# Antibody mutations against sigma-70 region 4

The target is region 4 of sigma-70 from Mycoplasmatota: MNKDIKDIENREHLLELFDKFNSFLTQTQKQAFQLYFIEDLSYSEVANITATTRSGAYDSVNKAIKKLLDIEAKMQ

The starting antibody Fv, with its heavy chain (HC) and light chain (LC) each numbered sequentially: VH: QVQLVQSGAEVKKPGASVKVSCKASGYTFTRTFMHWVRQAPGQGLEWMGRINLRYNMIKYAPRLQDRVTMTRDTSTSTVYMELSSLRSEDTAVYYCARQRNSGHQYFDYWGQGTTVTVSS VL: DVVMTQSPLSLPVTLGQPASISCKSSQSLEDDYGPTSFNWFQQRPGQSPRRLIYEVSKRASGVPDRFSGSGSGTDFTLKISRVEAEDVGVYYCMQAKHHPHTFGQGTRLEIK

Modelled complex:
């Protein structure tokens, strides 16, 4: 069975958080999040555009996610 | 349930434009991307571009970027693809195809296709 | 552009026999940090394409288990364990890792 329903809800939630709180992200984090989730680029493509490594692109996306979730947790 | 219903067949002269619509139903329109793919007679599939329906962010195939425009109307759950400066080689069936936002779920549903014929 | 090369281009098969379609990409589709965006589509005569396989090996909803996908890197395979009459059509591979997204040229499956 496909598990995508739960993943889809998580991604939509992250986009809602990004819409509200992207101003708290660094420029690098904001750009990486946009390229990966909103423009649907691979980490290799994100790395090429941002002049970083694939691991650096992955890191920036995950830092953006973590920051958004941390902000949400503080707003409870 | 999920349906993508496209506008009807078009016959155009070279140099004209065509605008094809794709109306979505049965799901949350803005949680997806919409892609356009075309198929010339007896040929394979060519990706034309996509639109992120939440943010109206668009990326076009480089070969077509000067002639193709994609737009959306969230109030009617409809995506539009307009191709300008038509040539005979643009004769094709044009498909809209959905991408879900997770798991690289590309083209899980396709429209029925719209035949565009460009003849002089 | 990443070139997707299918073989064979024409595949006549006896009903009930297995079929196998190869697709090679001109660049690796491996992604160290995400899934491999490689897909198989089926287009029956006179119909729109239909998704069969996504992420290399995952069957789409409603696709019979006689279809399976495998591969990695640049080499990918679609297998049909026992061909049925409804399987007649053209099969396309597609990559979505690299811009622009590209399809293979198609494999026409026919019943002998």

All structures and outcomes here are computed predictions and may not match real binding.

## Round 1

Q: HC Y55, in CDR-H2, hydrogen-bonds to target D19 and rests against I38. With HC Y55P, is predicted binding increased, decreased or unchanged?

A: Decreased, by a lot. The variant cannot be placed reliably on the target. Proline lacks tyrosine's aromatic ring and hydroxyl, and may also distort the loop.

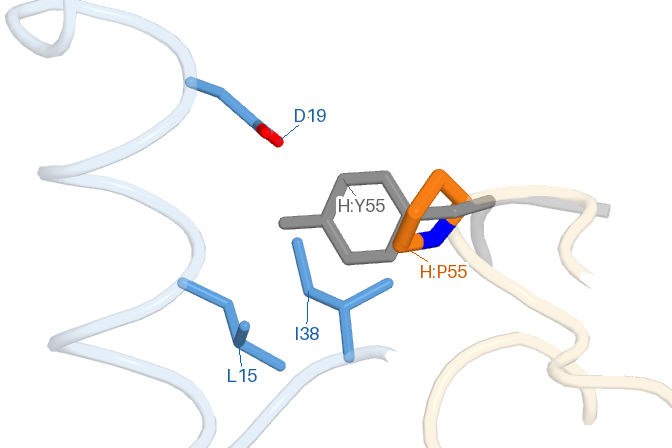
HC Y55P laid onto the earlier design's pose, with the old side chain gray, the new one orange and target L15, D19 and I38 blue. Each close-up shows one of several predicted models, with close polar atoms joined by dashes; the text goes by what most predictions agree on, which may be fewer bonds.

## Round 2

Q: HC R31, in CDR-H1, lies against target E12. Would HC R31Y strengthen the modelled grip?

A: No, predicted binding stays roughly where it was. Tyrosine keeps the contact and adds a hydrogen bond to target E16, which may only replace one with water.

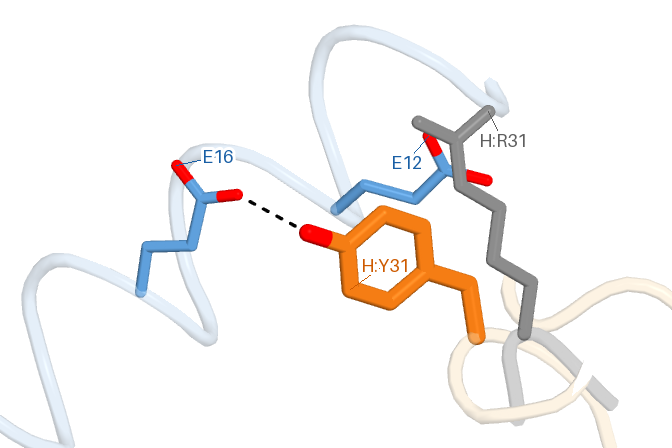
HC R31Y beside target E12 and E16.

## Round 3

Q: HC S102, in CDR-H3, touches target I8. Is HC S102N expected to improve binding, or is it a liability?

A: Neither; it is neutral. Asparagine leaves I8 for hydrogen bonds with target R11 and the F37 backbone, while LC Y54 gains one to target D4. The trade appears even.

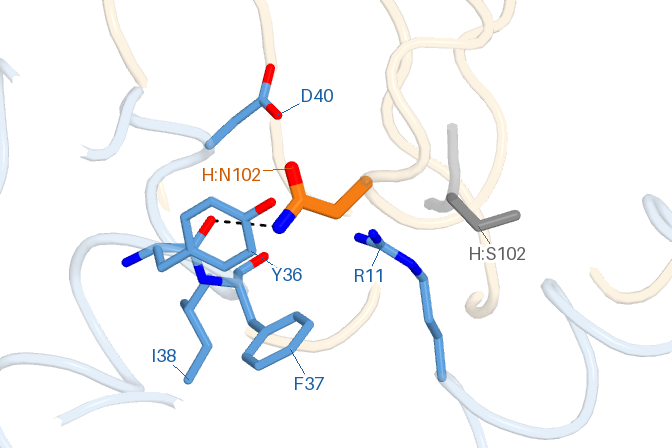
HC S102N near target R11, F37 and I38, with the old binder laid onto the new pose.

## Round 4

Q: LC Y33, in CDR-L1, nestles against target Y43, R54, S55 and Y58, and HC S102 touches target I8. Claim: the HC S102N + LC Y33A variant and the running best are predicted to bind about equally. True or false?

A: False; the variant is predicted to bind worse, and its placement is uncertain. Since HC S102N alone is neutral, the likely cause is LC Y33A, whose methyl group cannot cover the patch as a ring does.

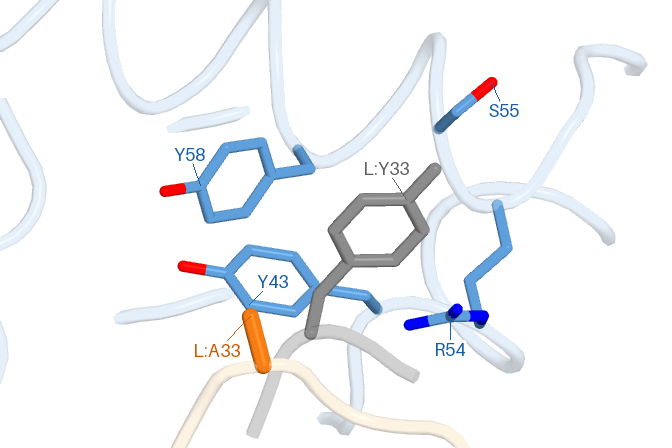
LC Y33A with target Y43, R54, S55 and Y58.

## Round 5

Q: HC R31K alters the CDR-H1 arginine touching target E12. Classify its predicted effect on binding as increased, decreased or unchanged.

A: Unchanged. Lysine keeps both the positive charge and the contact. As tyrosine also serves here, the position seems tolerant.

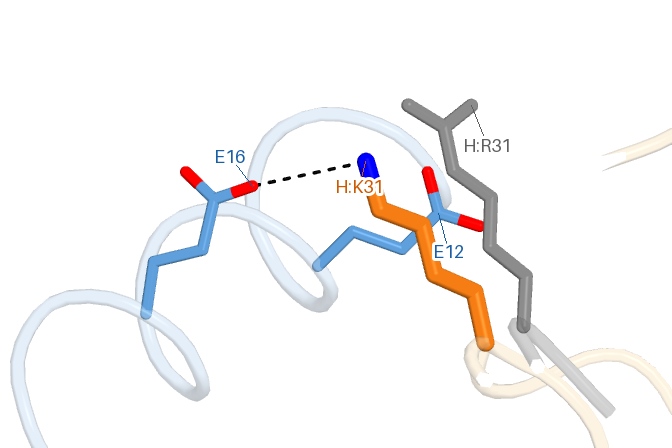
HC R31K beside target E12 and E16.

## Round 6

Q: LC Y33F removes the hydroxyl from the ring lying on target Y43, R54, S55 and Y58. Would it tighten the predicted hold?

A: No, the hold is modelled as much the same. Phenylalanine meets the same residues, suggesting that the ring does the work.

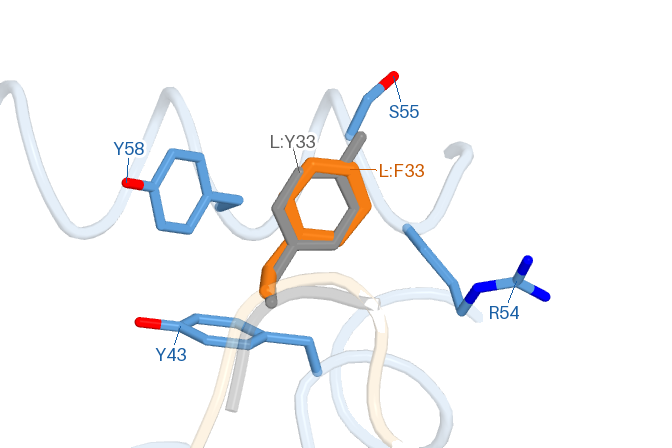
LC Y33F with target Y43, R54, S55 and Y58.

## Round 7

Q: LC K97, in CDR-L3, only grazes target S42, S44 and E45. Does LC K97E improve computed binding, or is it a liability?

A: Neither. Glutamate hydrogen-bonds to target S42 through its backbone, which may be why reversing the side chain's charge matters little. The starting design remains the running best.

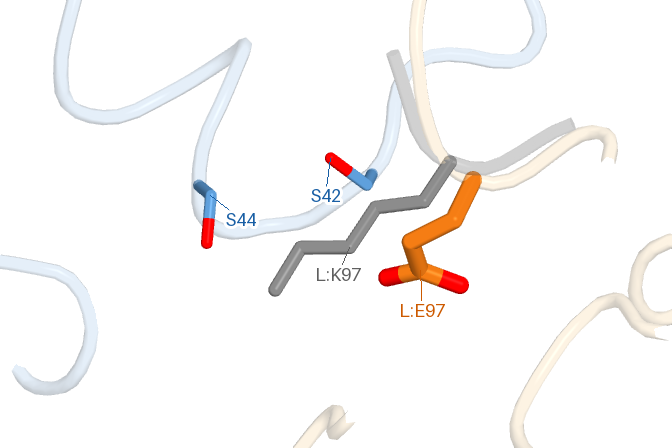
LC K97E near target S42 and S44.

## Round 8

Q: LC S37, in CDR-L1, makes no lasting contact with the target. Claim: LC S37R leaves predicted binding about equal to that of the running best. True or false?

A: False; the variant is predicted to bind better and becomes the running best. Arginine forms a salt bridge with target D40 and hydrogen-bonds to the backbone of D40 and L41. Nearby, LC D31 now engages target Y43, and LC K97 meets target S42. A long, positive side chain probably suits an acidic loop that serine cannot reach.

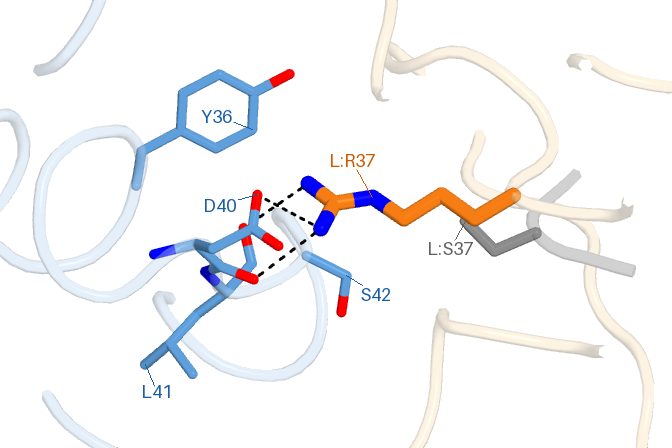
LC S37R with target Y36, D40, L41 and S42.

## Round 9

Q: LC H98, in CDR-L3, just brushes target E45. Is expected binding increased, decreased or unchanged by LC H98Y?

A: Greatly increased, and the mutation joins LC S37R in the running best. Tyrosine presses against E45. HC M57, LC R37 and LC H99 gain contacts with target I38, S42 and L41 respectively, although LC K97 stops packing against S42. The larger ring may fill a gap and help seat the neighbouring loops.

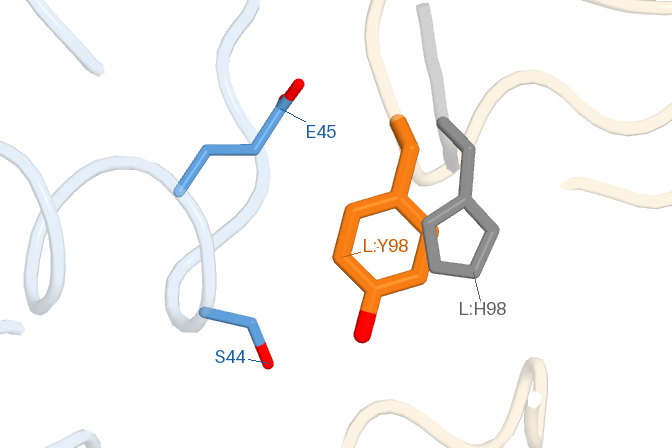
LC H98Y beside target S44 and E45.

## Round 10

Q: HC Y55 now lies against target L15, D19 and I38, still hydrogen-bonding to D19. LC Y33 covers target Y43, R54, S55 and Y58. Would HC Y55E + LC Y33I strengthen the modelled grip?

A: No, the predicted grip is far weaker. Glutamate still touches I38 but brings negative charge close to D19, and isoleucine reaches only Y58. Repulsion and lost aromatic packing could both contribute; their shares cannot be separated.

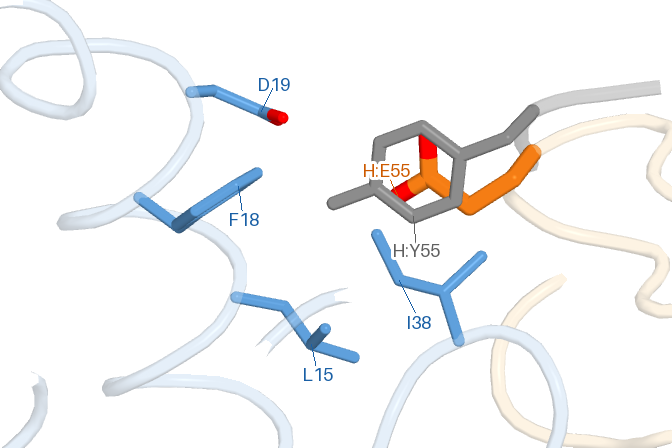
HC Y55E with target L15, F18, D19 and I38.

## Round 11

Q: HC R54, in CDR-H2, forms salt bridges with target E12 and D19 and touches L15. Beside it, HC Y55 engages target L15, D19 and I38. Does HC R54F + HC Y55L improve predicted binding, or is it a liability?

A: It is a severe liability. Phenylalanine keeps only L15 and leucine only I38, and new CDR-H3 contacts with target R11 and D40 do not compensate. This acidic stretch of helix probably needs polar partners, though neither mutation is tested alone.

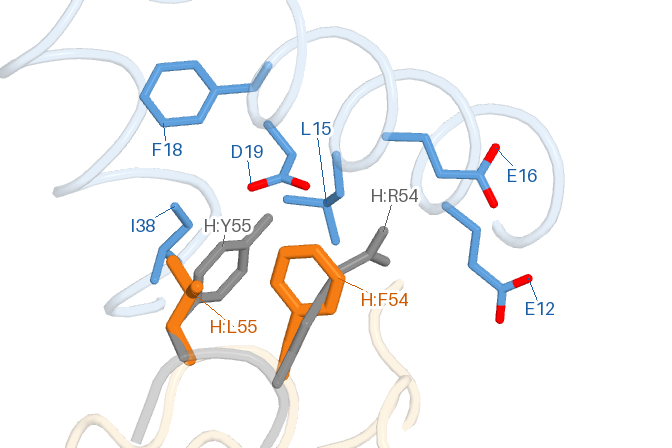
HC R54F + HC Y55L with target E12, L15, D19 and I38.

## Round 12

Q: LC D31, in CDR-L1, leans on target Y43. Claim: the LC D31N variant and the running best have about equal computed affinity. True or false?

A: True. Asparagine makes no consistent contact with the target, so the lost touch on Y43 appears dispensable.

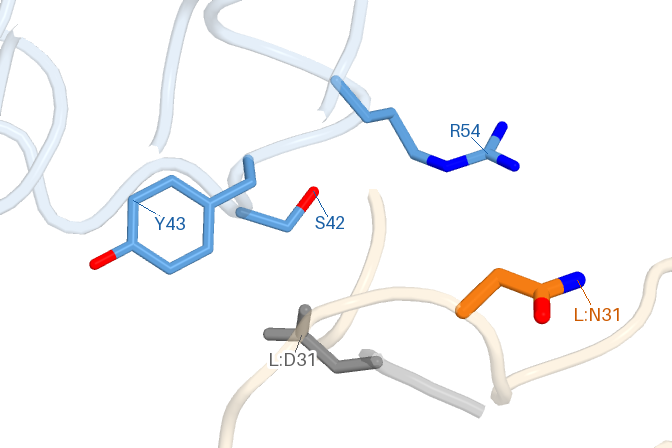
LC D31N near target S42, Y43 and R54.

## Round 13

Q: LC R37 pairs with the charge of target D40, hydrogen-bonds to the D40 and L41 backbone, and touches S42. Classify predicted binding after LC R37K as increased, decreased or unchanged.

A: Unchanged, and arginine stays. Lysine only skims D40 and S42, so the contacts do not explain the tie. Positive charge near D40 may matter more than any particular hydrogen bond.

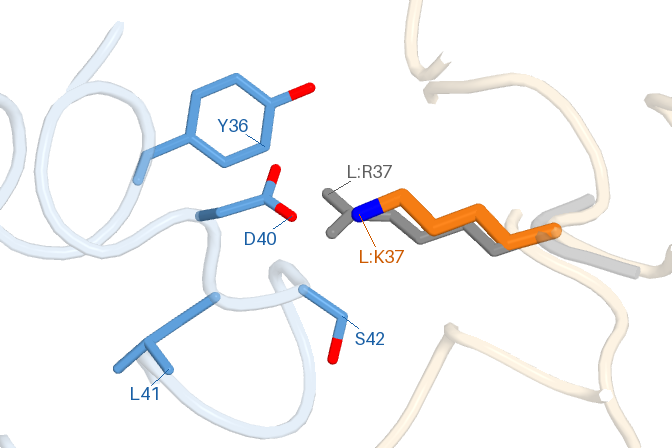
LC R37K with target Y36, D40, L41 and S42.

## Round 14

Q: HC M57, in CDR-H2, sits on target I38 and E39, while LC P35, in CDR-L1, has no regular partner on the target. Would HC M57V + LC P35W strengthen the predicted grip?

A: Yes, modelled binding is stronger, and both mutations carry forward. Valine keeps methionine's partners and tryptophan reaches target D7, while LC R37 loses its hydrogen bond to target L41. The gain could come from the added aromatic surface, the less flexible valine, or both.

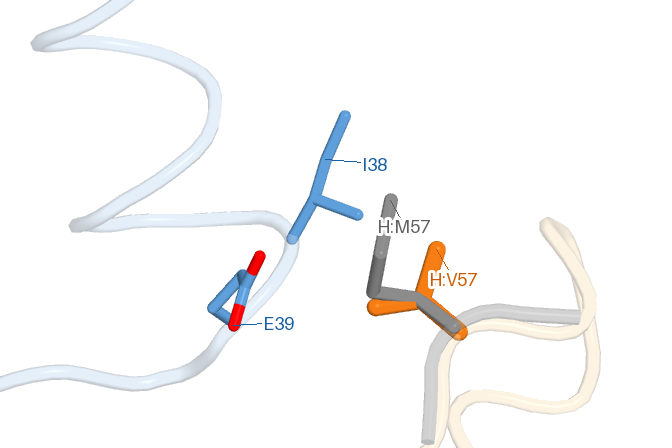
HC M57V beside target I38 and E39.

## Round 15

Q: LC W35 touches target D7. LC K97 hydrogen-bonds through its backbone to target S42 and sits near the similarly charged target R54. Is LC W35P + LC K97Y expected to improve binding, or is it a liability?

A: Neither, so the running best stands. Proline gives up D7, while tyrosine keeps the backbone bond, lies against S42 and S44, and hydrogen-bonds to S44. HC H104 and LC R37 gain hydrogen bonds to target R11 and L41 respectively. The mutations may offset each other, or both may matter little.

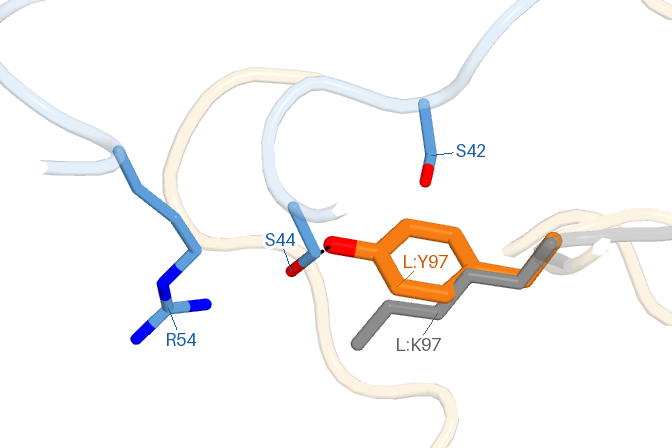
LC K97Y with target S42, S44 and R54.

## What the target wants from a binder

The overall best design comes from round 14. It carries HC M57V + LC P35W + LC S37R + LC H98Y and is predicted to bind far better than the start, with a confidently modelled interface.

Its sequence: VH: QVQLVQSGAEVKKPGASVKVSCKASGYTFTRTFMHWVRQAPGQGLEWMGRINLRYNVIKYAPRLQDRVTMTRDTSTSTVYMELSSLRSEDTAVYYCARQRNSGHQYFDYWGQGTTVTVSS VL: DVVMTQSPLSLPVTLGQPASISCKSSQSLEDDYGWTRFNWFQQRPGQSPRRLIYEVSKRASGVPDRFSGSGSGTDFTLKISRVEAEDVGVYYCMQAKYHPHTFGQGTRLEIK

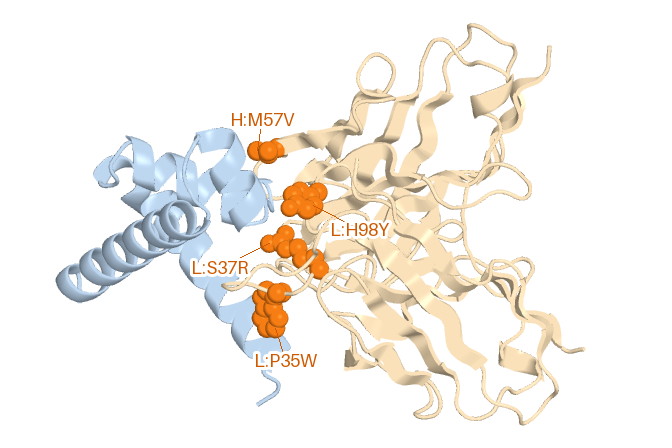
The final complex, with the target pale blue, the binder pale orange and side chains that differ from the start as orange spheres.

Around target D40 to E45, the predictions favor arginine or lysine at LC 37, near D40, and tyrosine at LC 98, against S44 and E45. They also favor an aromatic ring at LC 33, either tyrosine or phenylalanine, over target Y43, R54, S55 and Y58.

Along the helix bearing target E12, L15 and D19, they favor keeping HC R54 and HC Y55, which together supply positive charge, hydrogen bonding and packing. HC V57 and LC W35 are favored as a pair, while HC 31, HC 102, LC 31 and LC 97 tolerate the single mutations tried.

The predictions argue against proline at HC 55. Less directly, since the evidence comes from paired mutations, they also argue against negative charge beside target D19, purely hydrophobic side chains at both HC 54 and HC 55, and losing the ring at LC 33.